Antibody Replacements at the Surface of Ribosome-Binding Factor A

A tyrosine near the end of a helix marks this site on ribosome-binding factor A from Bacillota, and both the heavy chain (HC) and light chain (LC) of an antibody Fv reach toward its ring. All structures and outcomes here are computed predictions, and none has been confirmed by experiment.

Target sequence: MSNNKIQRINSELEKQISYVINYGLKDPRTQGGMISVLRVNAATDLKTAKVYLSFLNVEDPKETLKAIRSAAGFIKNELKHRMDIRNIPDLTFVLDDSIEYGMKITDIINKLNITDDKNED

Starting antibody: VH: QVQLVQSGAEVKKPGASVKVSCKASGYTFTRYLIHWVRQAPGQGLEWMGRIFLSRGTIKYAPRLQDRVTMTRDTSTSTVYMELSSLRSEDTAVYYCARIDWLESNDYWGQGTTVTVSS VL: DVVMTQSPLSLPVTLGQPASISCKSSQSLSNGYGTAKLHWFQQRPGQSPRRLIYKVSNRDSGVPDRFSGSGSGTDFTLKISRVEAEDVGVYYCMQEGPGPSTFGQGTRLEIK

Co-folded model of the target and the binder:
Amino acid sequence: MSNNKIQRINSELEKQISYVINYGLKDPRTQGGMISVLRVNAATDLKTAKVYLSFLNVEDPKETLKAIRSAAGFIKNELKHRMDIRNIPDLTFVLDDSIEYGMKITDIINKLNITDDKNED
Amino acid sequence: QVQLVQSGAEVKKPGASVKVSCKASGYTFTRYLIHWVRQAPGQGLEWMGRIFLSRGTIKYAPRLQDRVTMTRDTSTSTVYMELSSLRSEDTAVYYCARIDWLESNDYWGQGTTVTVSS
Amino acid sequence: DVVMTQSPLSLPVTLGQPASISCKSSQSLSNGYGTAKLHWFQQRPGQSPRRLIYKVSNRDSGVPDRFSGSGSGTDFTLKISRVEAEDVGVYYCMQEGPGPSTFGQGTRLEIK
């Protein structure tokens, strides 16, 4: 499969999975914060895809991730009705370490701003 | 053409219920959300809830969740909103809307006026 | 629940001049990496509402380019670069979360 075709599928999977997560889940563990789909990395044979998640204002990230993982079959079934591709990949949900790294960098920048404010004393 | 056509105006007494219908045409009914939004005279928009038509998954506004019921009939492409235990402050225009951020425009019904008076 | 607060609530504007409407949320609508599901609606007198902007800054089809949206986190802005007579109406922001959605109170735009 060409790089352009897989990138388009990844982009569409990102949009559609995000839609189903935002509107289709009932589990209380998914209702207490914001769940973002950051990127999707589908295998070229479309048998599997990794879905990278970020949480904001989620009380218990482990439980929220468990709830999303237990909904993987429901999400895949919804994608069958929403996407025009032959095979919907099996979905593996993970919290994205690069987002934790990005938040860490943001925290460092915020500390520099706070230091500037203190120096103004 | 995407169209949402709502049922006609209703006059109700306090304590009664009202059921407003919203018939959709011009698109694949089960792939989209339908929102219900109301507007009291001279006031702003109040979100009442939404229904994801594929599985009938519903989210209600917490303030109304004890009195509002949303249902769908996929065979007639129709969504219903029922509000029970009506009060005078429920007097409003009730809208159904397809509001969807997946690169499509929104579409609104014409509104249904519900008047609650003694 | 997320409270959306608009300012000003009344906005008289001279024809041809710019207008700016603020919308603030009670909690962040973004983790800084994705675009918030914050939308702007216009309601002309006697009409159903119509969306102008979705996901902070994306104009819907048929919306003039004099309308623009920006913002992140808790602070969002709708701008009209040159107000025209047909822009009279009430403008609402709305957050669309996986939980309950909420509208701001509305900003009435009038030509003075």
């Amino acid at each position: 499969m060409s790089n352009n075709k897989i990138q388009r599928i990844n982009s569409e999977l990102e949009k559609q999975i995000s839609y189903v997560i935002n509107y289709g889940l009932k589990d209380p563990r998914t209702q207490g914060g914001m769940i973002s789909v950051l990127r999707v990395n589908a295998a070229t044979d479309l048998k599997t895809a990794k879905v990278y998640l970020s949480f904001l204002n989620v009380e218990d990230p482990k439980e929220t991730l468990k709830a999303i993982r237990s909904a993987a079959g429901f999400i895949k079934n919804e994608l069958k009705h929403r996407m025009d591709i032959r095979n919907i990949p099996d979905l593996t949900f993970v919290l994205d370490d690069s987002i934790e790294y990005g938040m860490k960098i943001t925290d460092i920048i915020n500390k520099l701003n706070i230091t500037d404010d203190k120096n103004e004393d | 053409q995407v169209q949402l056509v709502q049922s006609g105006a209703e006059v109700k007494k306090p304590g009664a219920s009202v059921k407003v219908s919203c018939k959709a045409s011009g698109y694949t009914f089960t792939r989209y959300l339908i929102h219900w939004v109301r507007q009291a005279p001279g006031q702003g928009l109040e979100w009442m809830g939404r229904i994801f038509l594929s599985r009938g998954t519903i989210k209600y506004a917490p303030r109304l969740q004890d009195r509002v019921t949303m249902t769908r009939d996929t065979s007639t492409s129709t969504v219903y909103m029922e509000l029970s235990s009506l009060r005078s402050e429920d007097t409003a225009v009730y809208y159904c809307a397809r509001i969807d951020w997946l690169e499509s425009n929104d579409y609104w019904g014409q509104g249904t006026t519900v008047t609650v008076s003694s | 629940d997320v409270v959306m607060t608009q300012s000003p609530l009344s906005l008289p504007v001279t024809l041809g001049q710019p207008a700016s409407i603020s919308c603030k949320s009670s909690q962040s609508l973004s983790n800084g990496y994705g675009t918030a599901k914050l939308h702007w609606f216009q309601q002309r007198p006697g009409q159903s509402p119509r969306r102008l902007i979705y996901k902070v800054s994306n104009r819907d089809s048929g919306v003039p380019d004099r309308f623009s949206g920006s913002g992140s986190g808790t602070d969002f802005t709708l701008k009209i670069s040159r107000v025209e007579a047909e822009d009279v109406g009430v403008y609402y922001c709305m957050q669309e979360g996986p939980g309950p959605s909420t509208f701001g109170q509305g900003t009435r735009l009038e030509i003075k």

That tyrosine is Tyr23, a helical turn from Tyr19. Antibody residues carry an HC or LC label and are numbered sequentially along each chain; unlabelled residues belong to the target. Each mutant is made from and compared with the reference, the best design so far, which is initially the starting antibody.

Would the HC R31Y mutant be a stronger or a weaker candidate for binding the target?

Result: Far weaker, the prediction suggests. In CDR-H1, HC Arg31 lies against His81 and Arg82 and hydrogen bonds to their backbone. With tyrosine, the antibody cannot be placed reliably. A rigid ring may fit poorly where a flexible chain lay.

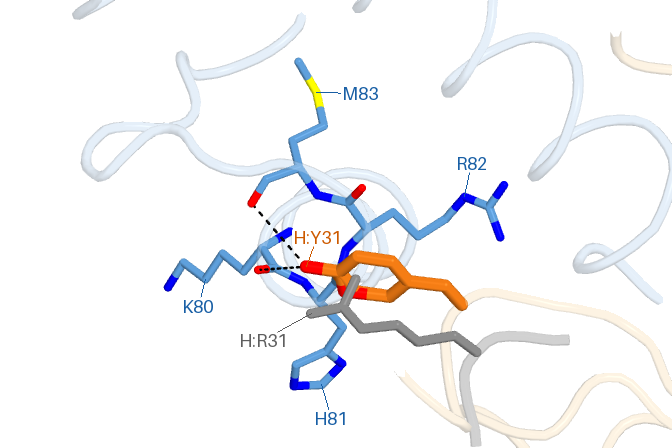
HC R31Y is shown with the old side chain in gray, the new one in orange, and target Lys80, His81, Arg82 and Met83 in blue. The close-ups each come from a single predicted structure, whose polar contacts are dashed; a bond that most other predictions lack is treated as absent in the text.

Does HC R50K weaken predicted binding?

Result: Yes, it does. HC Arg50 in CDR-H2 rests against Tyr23, while the lysine mutant gives no dependable arrangement. Both side chains are positive, so arginine's reach or flat guanidinium group probably matters beyond its charge.

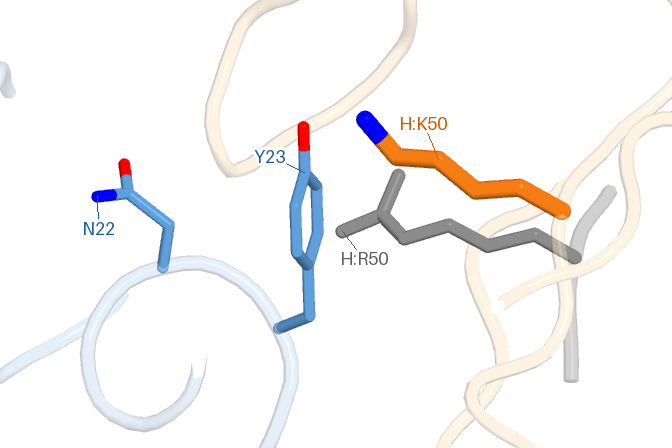
HC R50K appears beside target Asn22 and Tyr23.

Does HC L33V push the modelled affinity up or down?

Result: Up, by a large margin, and this mutant becomes the reference. Like leucine, HC Val33 in CDR-H1 touches Tyr19 and Tyr23 and forms a backbone hydrogen bond to Tyr19. Elsewhere, LC Pro98 gains contact with Met34, and HC Asp100 loses its hydrogen bond to Tyr19. The smaller side chain may sit more comfortably against the rings, but the contacts do not explain so large a gain.

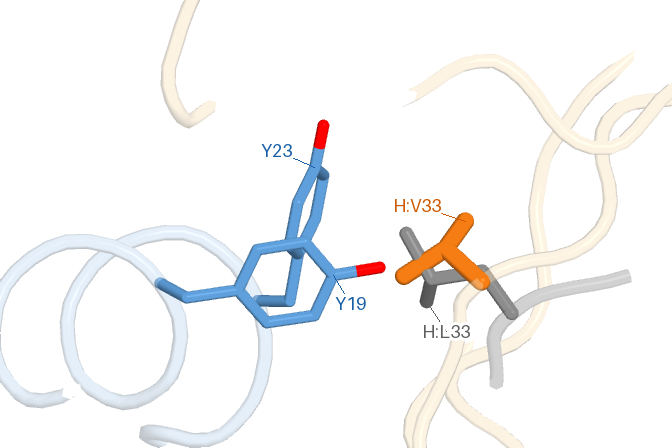
HC L33V is drawn with target Tyr19 and Tyr23.

How is the computed favorability of binding affected by LC G97Y?

Result: It goes down sharply. LC Gly97 in CDR-L3 only grazes Asn22, and tyrosine leaves the complex uncertain. There may be no room for a ring, or the loop may need glycine's backbone freedom.

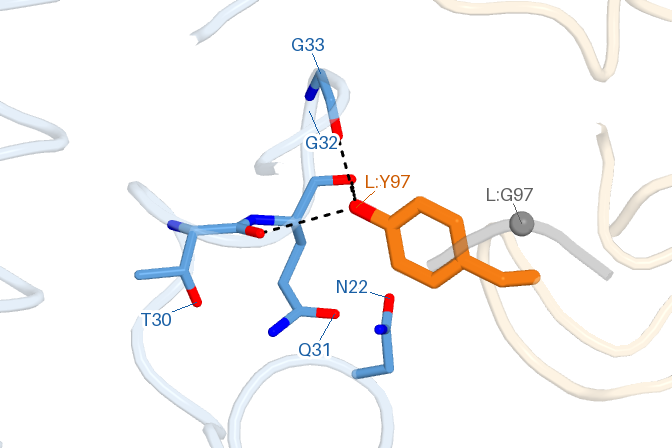
LC G97Y is shown near target Asn22 and Thr30 through Gly33.

Is the HC R31L mutant likely to gain or lose affinity?

Result: Likely neither; predicted affinity holds, and the reference keeps arginine. HC Leu31 retains the hydrogen bond from its own backbone to Arg82 and lies against His81 and Arg82, giving up arginine's side-chain hydrogen bond. Positive charge therefore seems dispensable here, since an aliphatic side chain serves about as well.

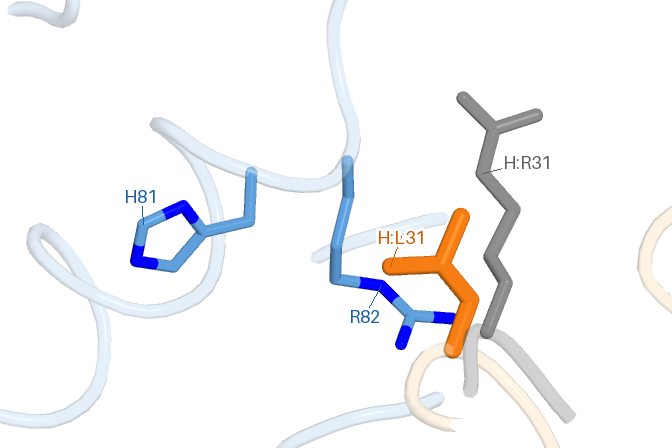
HC R31L appears with target His81 and Arg82.

Would HC R31D make a stronger or a weaker candidate?

Result: A much weaker one, as modelled. The reference's contact between HC Arg31 and Arg82 gives way to a complex with no trustworthy geometry. An acid might look attractive beside Arg82, but aspartate probably lacks the nonpolar surface that leucine and arginine's stem offer, and its charge is costly to remove from water.

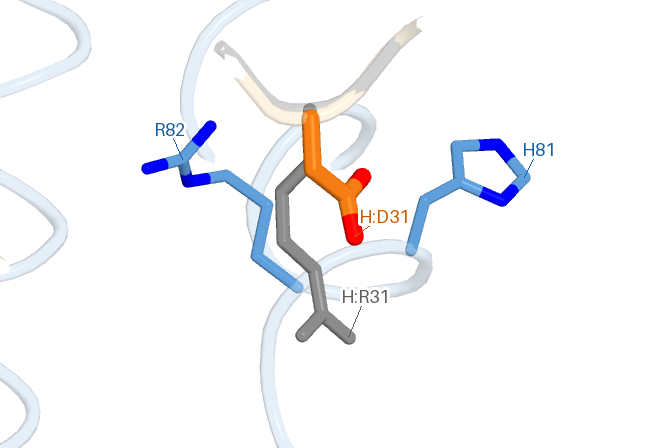
HC R31D is laid onto the earlier design's pose beside target His81 and Arg82.

Is HC R55S expected to weaken binding?

Result: No, it strengthens predicted binding and joins HC L33V in the reference. HC Arg55 in CDR-H2 hydrogen bonds to the Gly24 backbone and touches Phe74, but it also presses against the positively charged Lys26. Serine keeps the Phe74 contact, while HC Thr57 picks up a hydrogen bond to the Gly24 backbone. Relief of charge repulsion is a likely explanation.

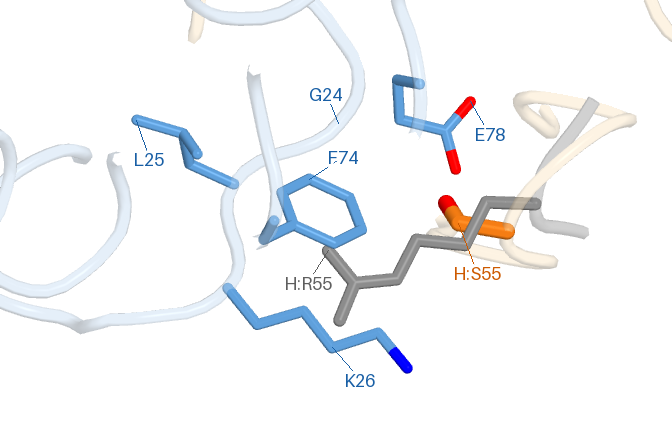
HC R55S is shown among target Gly24, Leu25, Lys26, Phe74 and Glu78.

Which way does HC F52N move the predicted affinity?

Result: Down, and steeply. HC Phe52 in CDR-H2 covers Tyr19, Tyr23 and Gly24, whereas the asparagine mutant has no convincing placement. A small polar amide probably cannot replace a broad hydrophobic ring against the tyrosines.

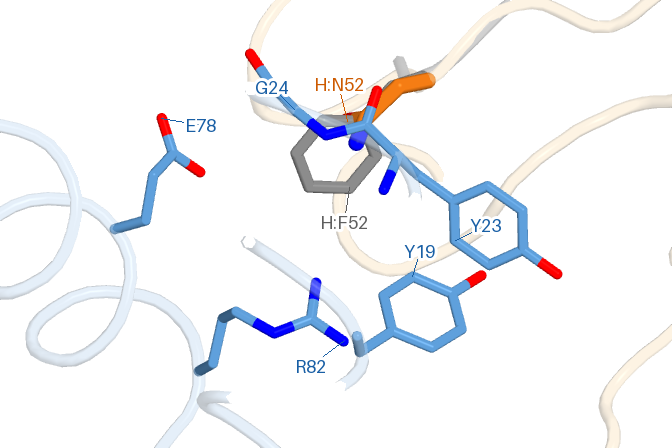
HC F52N is overlaid on the earlier design's pose with target Tyr19, Tyr23, Gly24, Glu78 and Arg82.

What does LC P98Q do to the computed favorability of binding?

Result: It goes up, and the replacement is carried into the reference. LC Pro98 in CDR-L3 only brushes the target, around Gly33 and Met34 among other residues. Glutamine settles against Met34 and hydrogen bonds to Asn57. Its longer reach may fill space that proline leaves open, and a less constrained loop could also help.

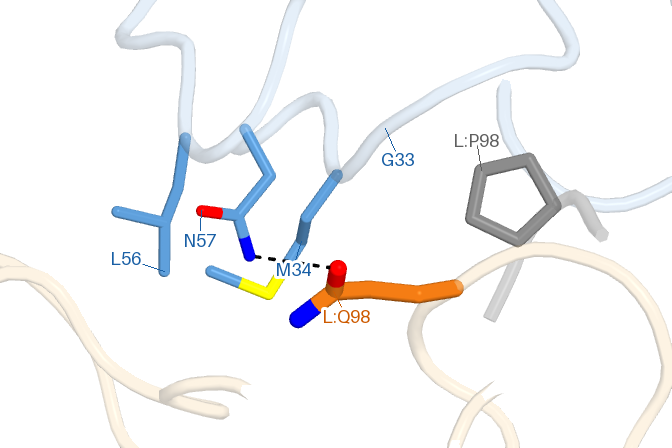
LC P98Q is shown with the old binder laid onto the new pose, near target Gly33, Met34, Leu56 and Asn57.

Should the HC I99L mutant be expected to gain or lose affinity?

Result: Probably neither; modelled affinity holds, and isoleucine stays. HC Ile99 in CDR-H3 makes only glancing contact with Tyr23, and leucine makes no consistent contact, although LC Lys37 now meets Asn22. A position so lightly engaged seems to accept either isomer.

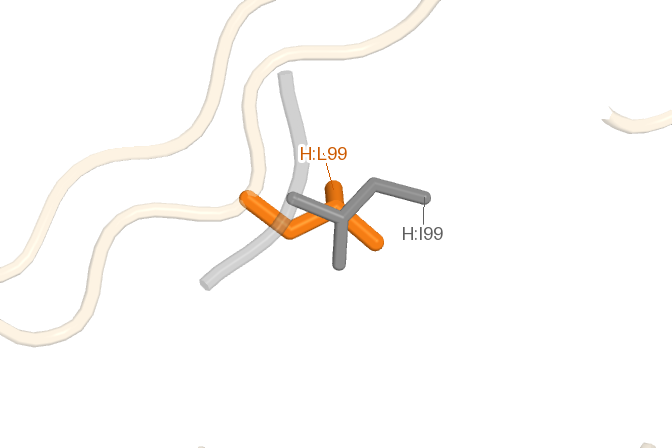
HC I99L is shown with no target residue close enough to be drawn.

Would LC L29W give a stronger or a weaker binder?

Result: Neither; it is predicted to be equivalent, so the reference stands. LC Leu29 in CDR-L1 skims Met34 and Leu56, while tryptophan rests on Met34. There appears to be room for a large ring but little reward for adding one.

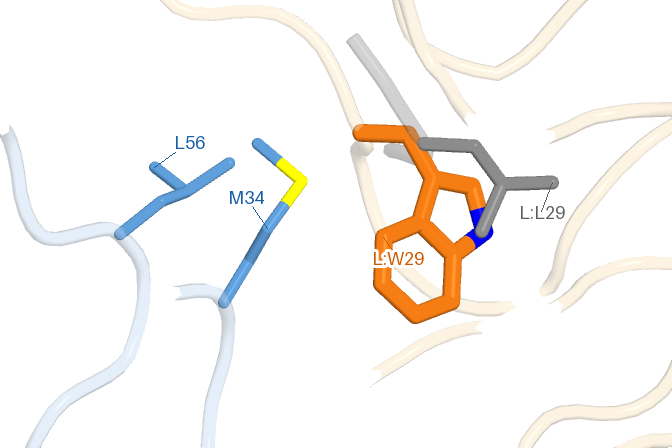
LC L29W appears beside target Met34 and Leu56.

Does LC N31V weaken modelled binding?

Result: No, it looks unaffected, and asparagine is retained. LC Asn31 in CDR-L1 hydrogen bonds to Ser54 and touches Leu56. Valine loses that bond but lies against Met34, Ser36, Ser54, Phe55 and Leu56. Wider packing on this partly hydrophobic strand surface plausibly makes up the difference.

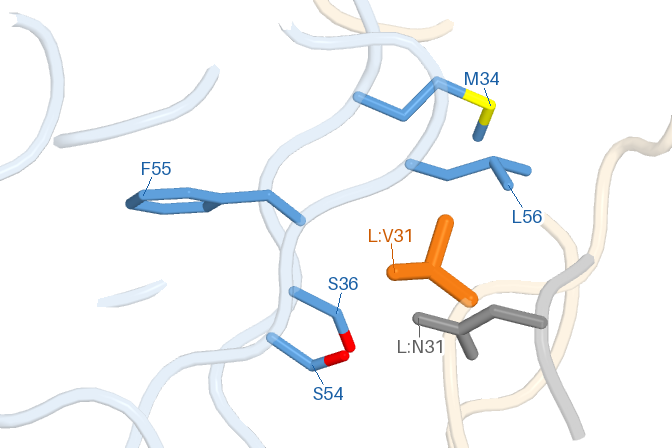
LC N31V is drawn with target Met34, Ser36, Ser54, Phe55 and Leu56.

Does HC S55R push the predicted affinity up or down?

Result: Down, so serine stays. Both residues touch Phe74, but arginine again brings positive charge next to Lys26. HC Arg50 loses its hydrogen bond to the Asn22 backbone, and LC Gln98 loses its bond to Asn57. New contacts of HC Trp101 with Asn22 and LC Gln98 with Ile35 apparently do not compensate. The reversal supports the idea of repulsion at Lys26.

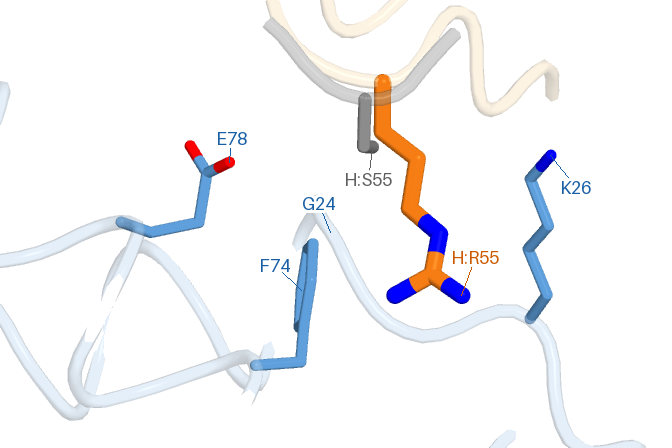
HC S55R is shown near target Gly24, Lys26, Phe74 and Glu78.

How does LC Q98M affect the computed favorability of binding?

Result: It is essentially unaffected, and the reference keeps glutamine. Methionine touches Gly33, Met34 and Asn57 without glutamine's hydrogen bond to Asn57. The advantage over proline therefore probably comes from length or flexibility, which both share, and does not require that bond.

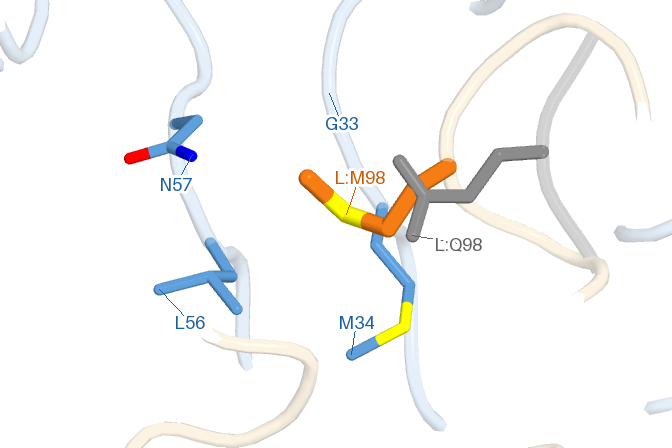
LC Q98M appears with target Gly33, Met34, Leu56 and Asn57.

Is the LC N31D mutant likely to gain or lose affinity?

Result: It is predicted to lose a great deal. Where LC Asn31 meets Ser54 and Leu56, aspartate finds no lasting contact. The antibody shifts, and even HC Val33 loses its packing and backbone hydrogen bond with Tyr19. Since aspartate matches asparagine in size and neutral valine is tolerated, negative charge against this surface is the likely problem.

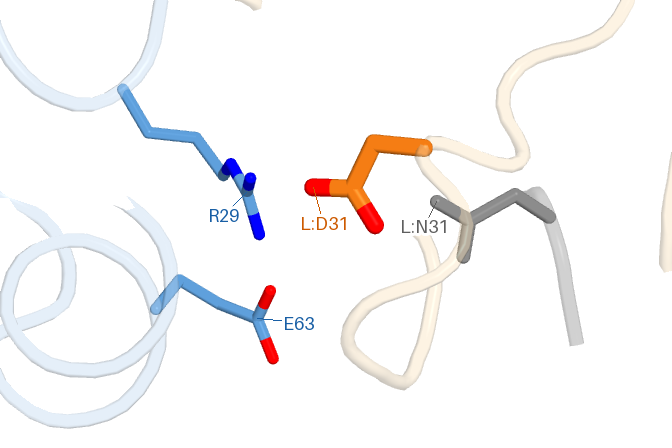
LC N31D is shown with the old binder laid onto the new pose, alongside target Arg29 and Glu63.

Would the HC F52V mutant be a stronger or a weaker candidate?

Result: Far weaker, by prediction. HC Phe52 spans Tyr19, Tyr23 and Gly24, and with valine no reliable complex emerges. Taken with the asparagine mutant, this suggests that hydrophobicity alone is insufficient and that the ring's size or flat face matters.

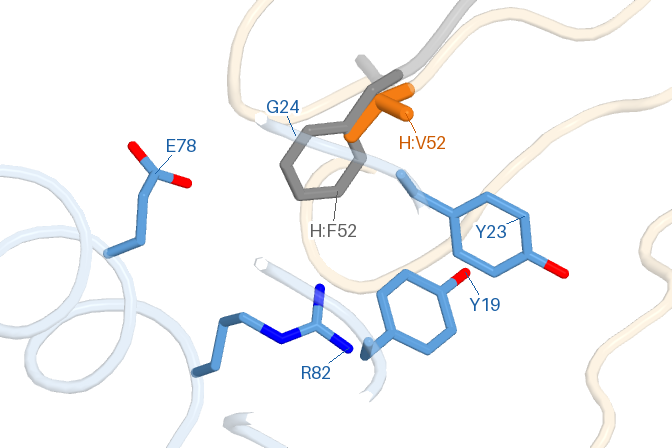
HC F52V is drawn with target Tyr19, Tyr23, Gly24, Glu78 and Arg82.

The best design of the series combines HC L33V, HC R55S and LC P98Q. Its interface is confidently predicted, and it ranks far above the starting antibody.

Final antibody: VH: QVQLVQSGAEVKKPGASVKVSCKASGYTFTRYVIHWVRQAPGQGLEWMGRIFLSSGTIKYAPRLQDRVTMTRDTSTSTVYMELSSLRSEDTAVYYCARIDWLESNDYWGQGTTVTVSS VL: DVVMTQSPLSLPVTLGQPASISCKSSQSLSNGYGTAKLHWFQQRPGQSPRRLIYKVSNRDSGVPDRFSGSGSGTDFTLKISRVEAEDVGVYYCMQEGQGPSTFGQGTRLEIK

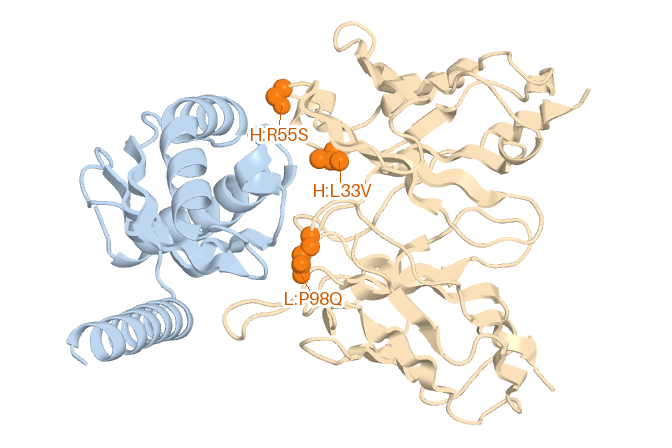
The whole final complex shows the target in pale blue and the binder in pale orange, with side chains that differ from the start as orange spheres.

The predictions favor a binder built around Tyr19 and Tyr23. Against these rings they prefer an aromatic residue at HC 52, compact valine over leucine at HC 33, and arginine over lysine at HC 50. HC Asp100, HC Trp101, HC Leu102 and LC Glu96 complete this core, while HC Ser54 and HC Lys59 hydrogen bond to Glu78 and Gln31 respectively, although none of these is tested by replacement.

Around the core, the predictions favor small, neutral serine at HC 55 near Lys26, and a long, flexible glutamine or methionine at LC 98 to reach Met34 and Asn57. Arginine or leucine suits HC 31, and asparagine or valine suits LC 31, so packing can apparently stand in for a side-chain hydrogen bond. They disfavor aspartate at position 31 of either chain, tyrosine at HC 31 or in place of LC Gly97, arginine at HC 55, and a small side chain in place of HC Phe52.